# Mutations in a nanobody against Trichinella proteasome assembly chaperone 3

Target, proteasome assembly chaperone 3 from Trichinella (possibly a single domain): MESTTEGAVQHWMETFDFNGMKVFIRMVEYDRIRELSISEMGKYFILVRVSRPQFANASIIDDYDAKILCGPKDSQAEVLAKQFAEIWSKSSEKLFMLFLGVRDLSPPFVNALMAFLKNKVVTI

Starting nanobody, numbered sequentially rather than by an antibody scheme: QLQLVESGGGLVQAGGSMRLSCAASGSVSVYVMGWHRQAPGKQRELVAAIKDGQLNYDDSVKGRFTISRDNTKNTVYLQMNSLKVEDTAVYYCARLLADEDGEWYWGQGTQVTVSS

Modelled complex:
Amino acid sequence: MESTTEGAVQHWMETFDFNGMKVFIRMVEYDRIRELSISEMGKYFILVRVSRPQFANASIIDDYDAKILCGPKDSQAEVLAKQFAEIWSKSSEKLFMLFLGVRDLSPPFVNALMAFLKNKVVTI
Amino acid sequence: QLQLVESGGGLVQAGGSMRLSCAASGSVSVYVMGWHRQAPGKQRELVAAIKDGQLNYDDSVKGRFTISRDNTKNTVYLQMNSLKVEDTAVYYCARLLADEDGEWYWGQGTQVTVSS
């Protein structure tokens, strides 16, 4: 898809198909924020901010602080956002933002998505 | 300093329509912009949000409210149709300060009162 955007530091996009559900995945790196968007076309979103205390052990996921900024209070979205931060923002001091526009977060979907994304992170 | 100024609130009969506007002193185009509301005795809650082409609506307003923005005027709108008495609240325009601390920044609010 688009390889870069004007003004952005880094940008990549992928599509993921799960049982006929087409999901668009976009990573955008801003100066102080790394943003991951995972959405179906035209679907609503949940927005989660993940941050790390400066003195925390970055290898321990429970040290991340996750807050839902948009959407219903849902501990699953916060946990998922921490997991993505560990994968894609482990060594970064930037805030991690998860834009999640998929309502069905069933274990089969989440597991397939995580496996797909882990392959992409290795190649990036 | 970011300033958000809401307007368009007032009194309206149930079943009526109203459009709120939010003038921002800075860009709205790349940020999450939203509308929150706080009814008497209730917590402030997100009503609608917009980022790029993606929209978020609280279930209680879905199909009745529409958030939009005009990036050239740095303005965000909330079109409210088929208003109900339970929509009575102070409505706040908000911008997510993602490039700083990732917190919502709210304007002063505008009162919407729906009479039966």

All structures and binding effects here were predicted, not measured, and experiments might show otherwise.

## Trial 1: p.Asn56Met + p.Trp104Asp

Owing to p.Asn56Met + p.Trp104Asp, the modelled complex weakened, and the starting design was retained. Binder Asn56, in CDR2, had rested against target Phe45 and hydrogen-bonded to its backbone, while Trp104, in CDR3, had covered target Cys70. The variant could not be placed reliably, so losing the amide, the aromatic ring or both remained only a plausible cause.

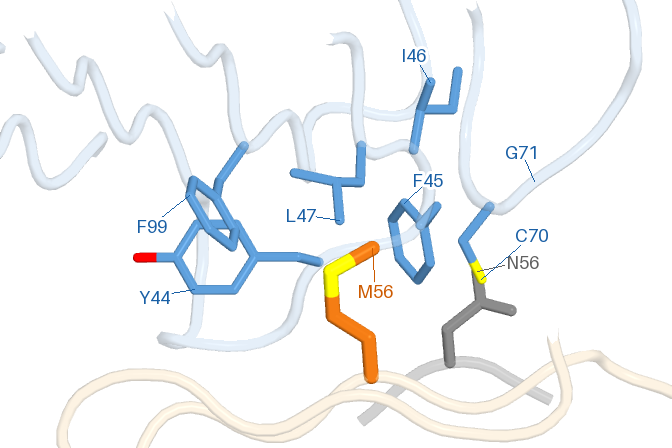
The p.Asn56Met site near target Tyr44, Phe45 and Cys70, with the old side chain gray, the new one orange and target residues blue. These views use one predicted model apiece and draw its polar contacts as dashes; only those that persist from model to model count as bonds in the text.

## Trial 2: p.Ala49Met + p.Leu96Trp

The p.Ala49Met + p.Leu96Trp variant was predicted to bind far worse than the starting design and was discarded. Ala49 in CDR2 had contacted target Phe45, and Leu96 in CDR3 had contacted target Leu69. Both replacements were hydrophobic but larger, suggesting that at least one site lacked room, although no dependable structure emerged to show this.

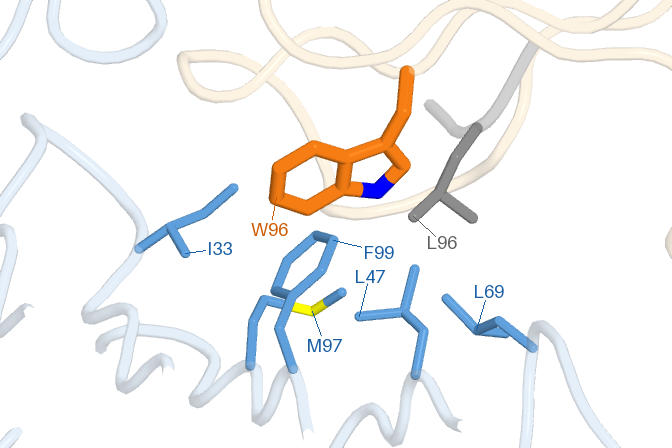
The p.Leu96Trp site, with target Leu47, Leu69 and Met97.

## Trial 3: p.Ile50Met + p.Gly102Tyr

With p.Ile50Met + p.Gly102Tyr, the binder was predicted to grip the target better, and it became the best design so far. In CDR3, Tyr102 kept the backbone hydrogen bond that glycine had made to target Arg49 and added packing against target Ile33, Leu95 and Met97. In CDR2, Ile50 had only grazed target Phe45, and Met50 made no consistent contact. Covering a hydrophobic patch with a ring was therefore the likelier benefit, though the mutations were not tested separately.

The binder also shifted. Its Tyr31 gained packing against target Tyr30 and Ile33 and a hydrogen bond to target Glu35, while its Val32, Gln54 and Asn56 each lost an interaction.

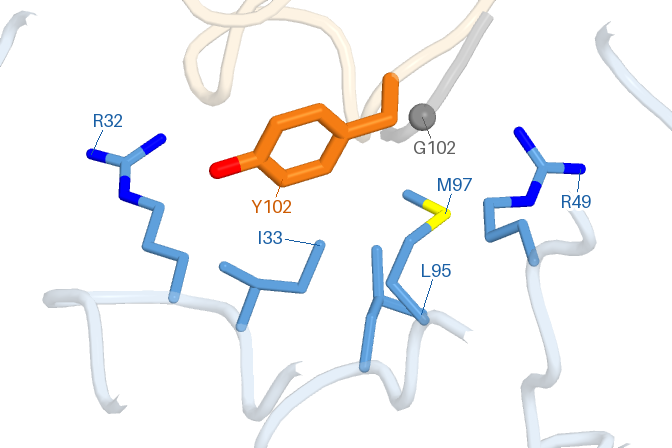
The p.Gly102Tyr site, with target Ile33, Arg49, Leu95 and Met97.

## Trial 4: p.Gln54Val + p.Glu103Tyr

Following p.Gln54Val + p.Glu103Tyr, the computed complex was far less stable than that of the best design so far, and neither mutation was kept. Binder Gln54 had made only glancing contacts, whereas binder Glu103 had formed salt bridges with target Arg49 and Lys67. No convincing arrangement was found, but removing the negative charge beside these basic residues seemed the more damaging change.

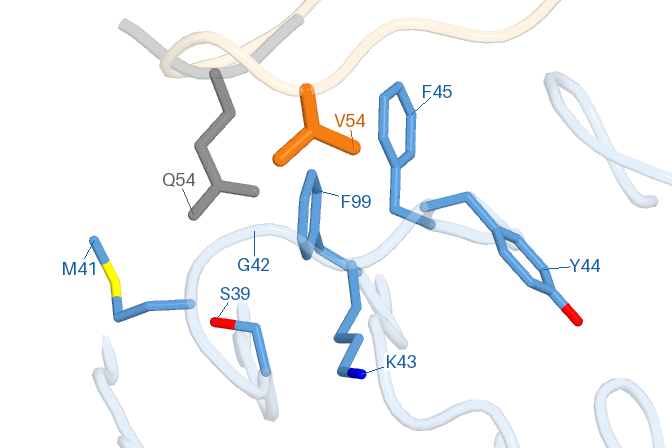
The p.Gln54Val site, with target Ser39, Gly42 and Phe99.

## Trial 5: p.Asp52Asn + p.Tyr102Gly

When p.Asp52Asn + p.Tyr102Gly was introduced into the best design so far, predicted binding declined, and the pair was dropped. Neutralizing binder Asp52 removed a like charge near target Glu35 but cost the salt bridge to target Arg26. Binder Gly102 kept the backbone bond to target Arg49 without the ring's hydrophobic packing. The binder moved, and its Tyr31 lost the contacts gained in trial 3, consistent with Tyr102 having supported that orientation.

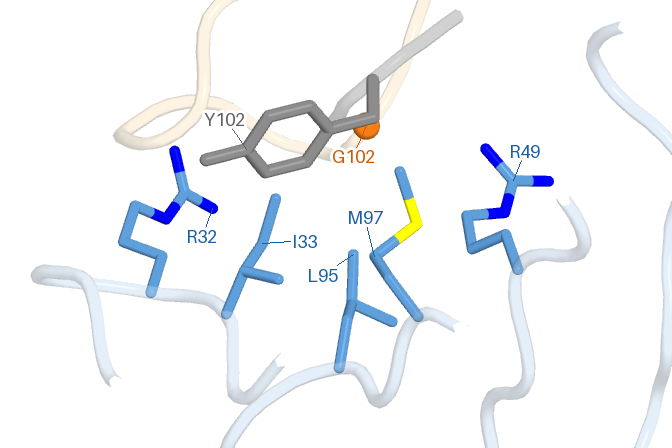
The p.Tyr102Gly site, with target Ile33, Arg49, Leu95 and Met97.

## Trial 6: p.Val30Asp + p.Leu55Trp

Owing to p.Val30Asp + p.Leu55Trp, the predicted complex weakened greatly, leaving the best design so far unchanged. Val30 in CDR1 had merely brushed target Thr4, as Leu55 in CDR2 had brushed target Lys43. Such light contacts did not explain so large a loss, and the variant's position on the target was uncertain.

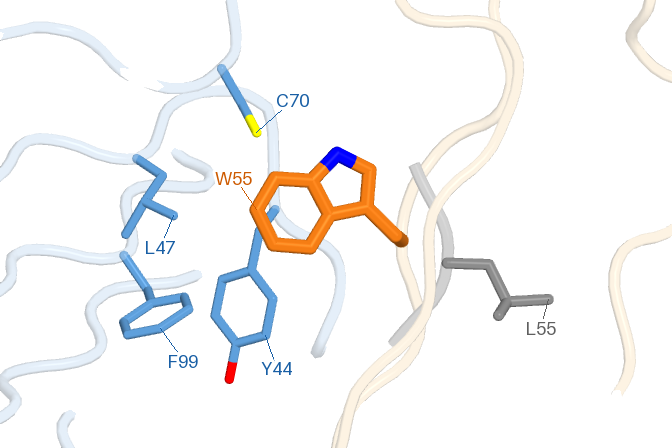
The p.Leu55Trp site, with target Tyr44, Leu47, Cys70 and Phe99.

## Trial 7: p.Glu103Tyr + p.Trp104Met

The p.Glu103Tyr + p.Trp104Met variant was expected to bind far worse than the best design so far and was set aside. Binder Glu103 had paired with target Arg49 and Lys67, while binder Trp104 had lain against target Cys70 and hydrogen-bonded to the backbone of target Leu69. No trustworthy geometry resulted, perhaps because tyrosine lacked the charge and methionine lacked the ring and its hydrogen-bond donor.

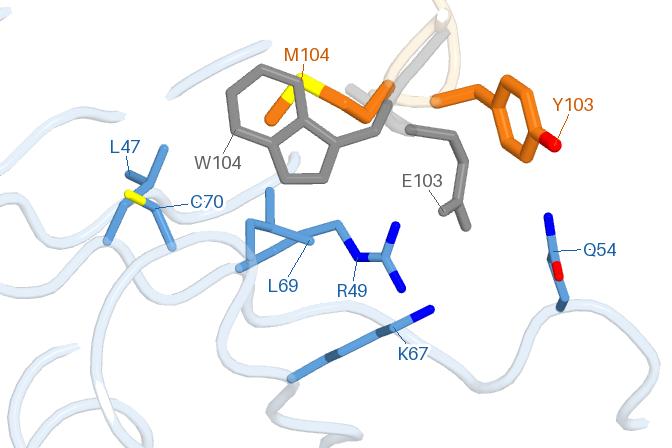
The p.Glu103Tyr + p.Trp104Met sites, with target Arg49, Lys67, Leu69 and Cys70.

## Trial 8: p.Asn56Leu + p.Ala98Gly

With p.Asn56Leu + p.Ala98Gly, the binder's predicted grip was far worse, and the best design so far stood. Binder Asn56 had touched target Phe45, and binder Ala98 had engaged target Arg32 through packing and a backbone hydrogen bond. Leucine removed a polar group and glycine may have loosened CDR3, but without a well-defined complex either explanation was conjecture.

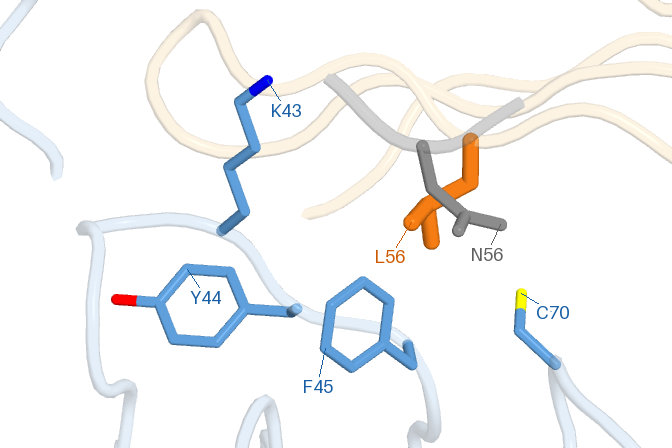
The p.Asn56Leu site, with target Lys43, Tyr44 and Phe45.

## Trial 9: p.Ala49Thr + p.Trp104Tyr

Following p.Ala49Thr + p.Trp104Tyr, the modelled complex was much less stable than that of the best design so far, and both mutations were rejected. The variant had no clear placement. Threonine may have crowded target Phe45 where binder Ala49 had fitted, and tyrosine, though aromatic, may not have reproduced the contacts of binder Trp104 with target Leu69 and Cys70.

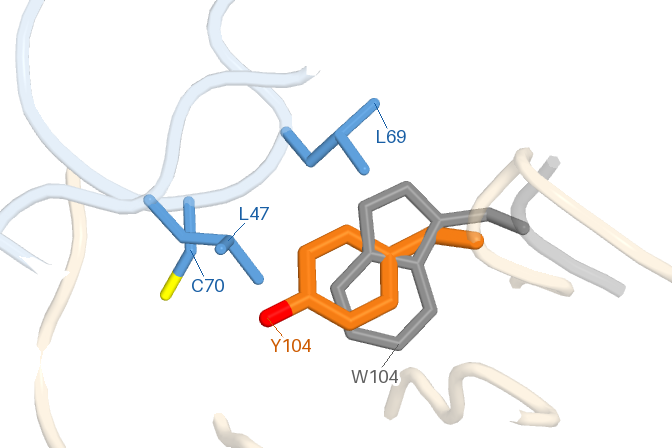
The p.Trp104Tyr site, with target Leu47, Leu69 and Cys70.

## Trial 10: p.Val32Ser + p.Glu103Gln

When p.Val32Ser + p.Glu103Gln was introduced into the best design so far, predicted binding declined steeply, and neither change was retained. Binder Val32 had only skimmed target Leu47. Glutamine preserved the approximate shape of binder Glu103 but could not form its salt bridges with target Arg49 and Lys67. This again implicated charge, although the structure was unreliable and the serine might have contributed.

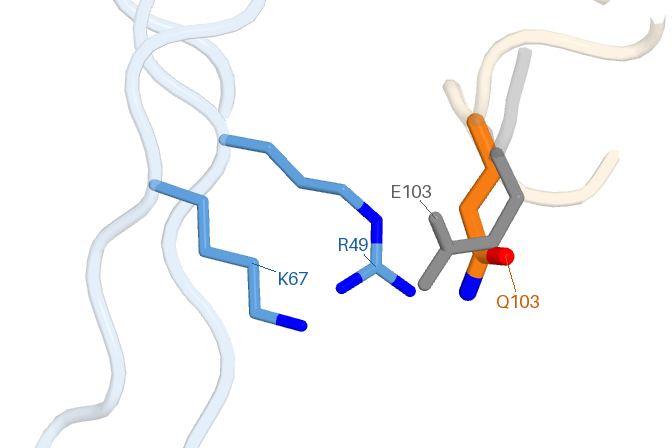
The p.Glu103Gln site, with target Arg49 and Lys67.

## Trial 11: p.Ser29Ile + p.Leu55Thr

Owing to p.Ser29Ile + p.Leu55Thr, the modelled complex strengthened, and this variant became the best design so far. Binder Ser29 had scarcely reached target Thr4, whereas the larger Ile29 packed against target Thr5. Binder Thr55 replaced leucine's faint contact with target Lys43 by a main-chain hydrogen bond to target Tyr44.

Binder Gly26 also gained backbone bonds with target Met1 and Glu2, and binder Val28 with target Met1, although losses included the salt bridge from binder Asp52 to target Arg26. Both new residues were beta-branched and may have favored extended backbones suited to such pairing, but their contributions could not be separated.

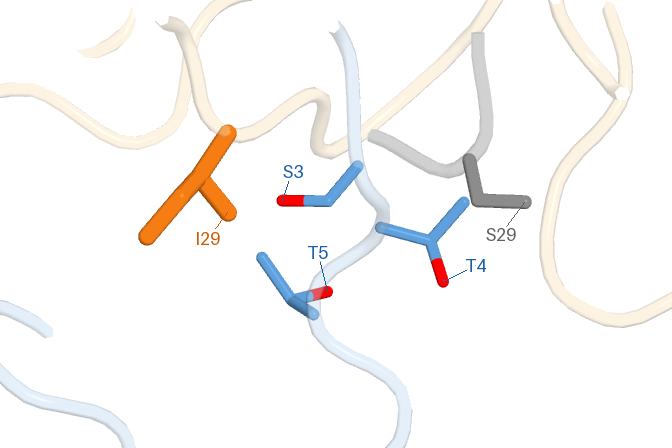
The p.Ser29Ile site, with target Ser3, Thr4 and Thr5 and the old binder superimposed on the new pose.

## Trial 12: p.Val28Trp + p.Val32Phe

The p.Val28Trp + p.Val32Phe variant was predicted to bind worse than the new best design so far and was not kept. Binder Phe32 packed against target Leu47, Cys70 and Phe99, a surface valine had hardly reached. However, binder Trp28 lost the backbone bond to target Met1, and hydrogen bonds from binder Gly26 to target Glu2 and from binder Gln54 to target Ser39 also disappeared. The added packing apparently did not compensate.

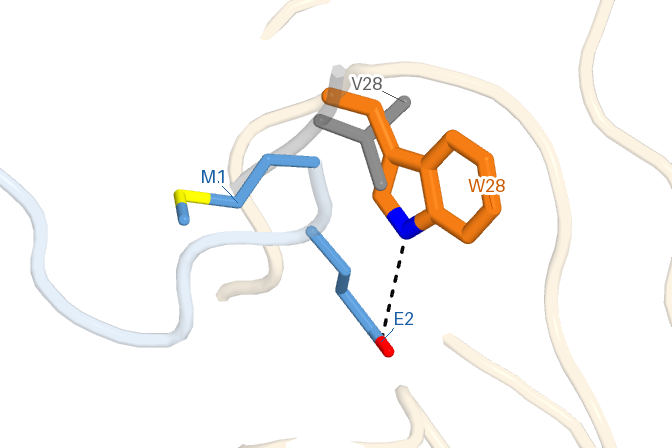
The p.Val28Trp site, with target Met1 and Glu2.

## Trial 13: p.Ser27Arg + p.Tyr31Ile

With p.Ser27Arg + p.Tyr31Ile, the binder's computed grip was worse, so the best design so far remained. Binder position 27 had little contact before or after. Binder Tyr31, by contrast, had nestled among target Thr5, Tyr30, Ile33, Leu47 and Met97 while hydrogen-bonding to target Glu35. Isoleucine, shorter and without a hydroxyl, made only marginal contacts there, which probably accounted for the decline despite new contacts elsewhere.

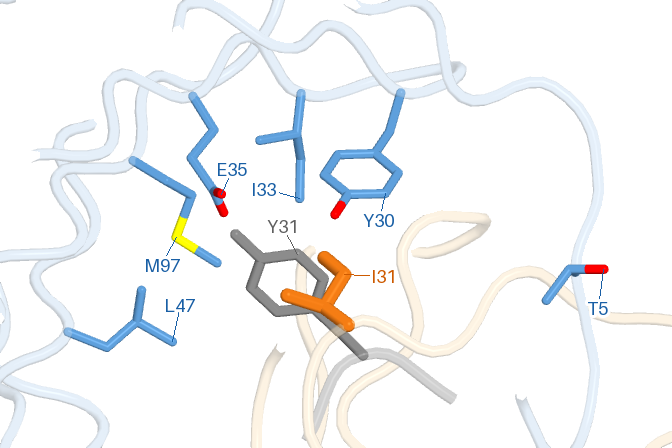
The p.Tyr31Ile site, with target Tyr30, Ile33, Glu35 and Met97.

## Trial 14: p.Lys51Tyr + p.Tyr102Met

Following p.Lys51Tyr + p.Tyr102Met, the predicted complex was far less stable than that of the best design so far, and the variant was discarded. Binder Tyr51 still contacted target Phe99, but offered target Glu35 a hydrogen bond in place of lysine's salt bridge. Binder Met102 covered target Ile33, Leu95 and Met97 but no longer target Arg32. The missing charge may have mattered, as may the accompanying loss of CDR1 backbone bonds to target Met1 and Glu2.

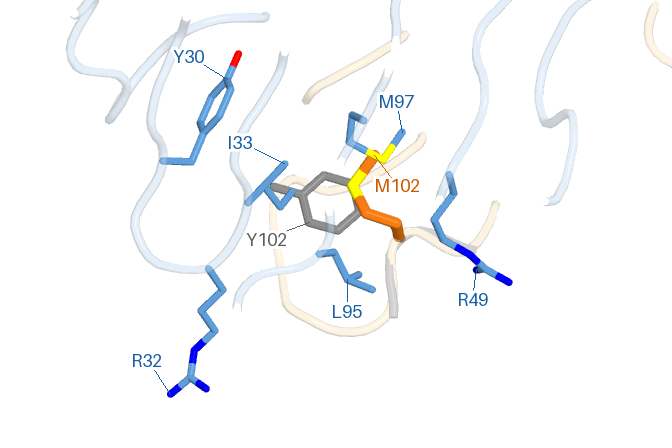
The p.Tyr102Met site, with target Arg32, Ile33, Leu95 and Met97.

## Trial 15: p.Lys51Val + p.Thr55Val

When p.Lys51Val + p.Thr55Val was introduced into the best design so far, modelled binding declined, and the pair was rejected. Binder Val51 lost the salt bridge to target Glu35 and lay against target Leu47 and Cys70 instead. Binder Val55 lost the backbone bond to target Tyr44, suggesting that beta-branching alone did not secure it. The binder also shifted, giving up backbone bonds to target Met1 and Glu2.

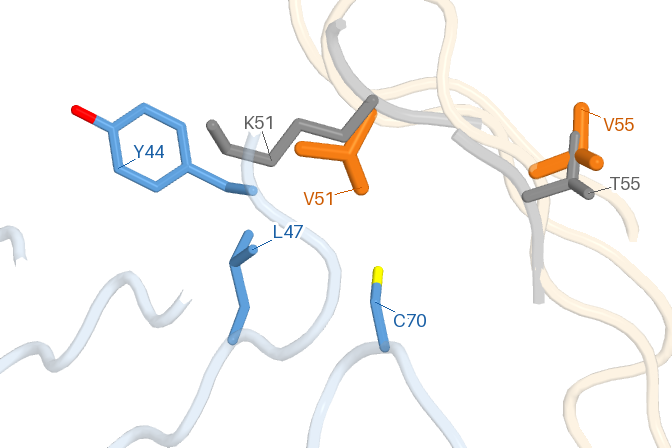
The p.Lys51Val + p.Thr55Val sites, with target Tyr44, Leu47 and Cys70 and the old binder superimposed on the new pose.

## Trial 16: p.Asn56Leu + p.Tyr102Gly

Owing to p.Asn56Leu + p.Tyr102Gly, the computed complex weakened sharply, and the best design so far was retained. Binder Leu56 still lay against target Phe45 but lacked asparagine's hydrogen bond to its backbone. Binder Gly102 lost both the ring's packing and the backbone bond to target Arg49. These losses plausibly drove the accompanying shift, in which CDR1 again lost bonds to target Met1 and Glu2.

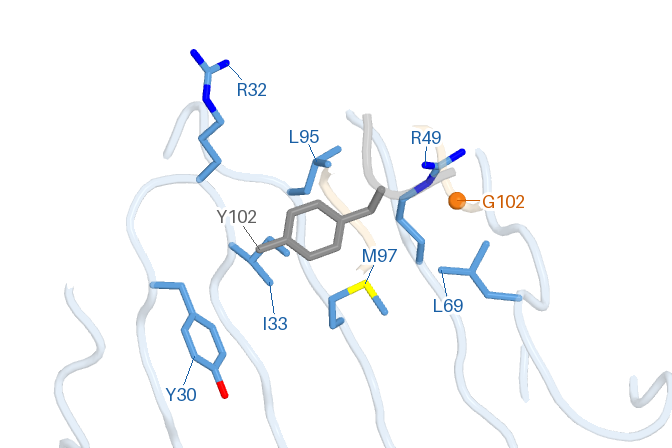
The p.Tyr102Gly site, with target Arg32, Ile33, Arg49 and Met97.

## The resulting design and the target's preferences

The best design overall came from trial 11 and carried p.Ser29Ile + p.Ile50Met + p.Leu55Thr + p.Gly102Tyr. It was predicted to bind far better than the starting nanobody, with moderate confidence in the modelled interface.

Final sequence: QLQLVESGGGLVQAGGSMRLSCAASGSVIVYVMGWHRQAPGKQRELVAAMKDGQTNYDDSVKGRFTISRDNTKNTVYLQMNSLKVEDTAVYYCARLLADEDYEWYWGQGTQVTVSS

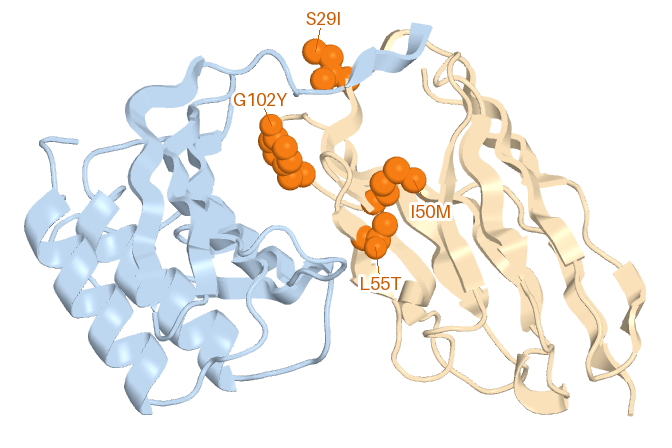
The whole final complex, with the target pale blue, the binder pale orange and side chains differing from the start as orange spheres.

The predictions favored a binder that combined hydrophobic coverage, matched charges and backbone pairing, although paired mutations left individual roles inferred. Binder tyrosines at 31 and 102 covered the patch around target Ile33 and Met97, while binder Leu96 and Trp104 met target Leu69 and Cys70. A positive binder Lys51 faced target Glu35, and a negative binder Glu103 faced target Arg49 and Lys67. CDR1, with beta-branched residues at 28 to 30, paired with the target's N-terminal strand, and the small polar Thr55 and Asn56 of CDR2 bonded to the backbone of target Tyr44 and Phe45.

The predictions argued against neutralizing binder positions 51 or 103, replacing the aromatic residues at 31, 102 or 104, making 56 hydrophobic and, less certainly, enlarging 28, 49 or 96. Extra packing was not favored when it came at the expense of these salt bridges or of backbone pairing with the target's N-terminus.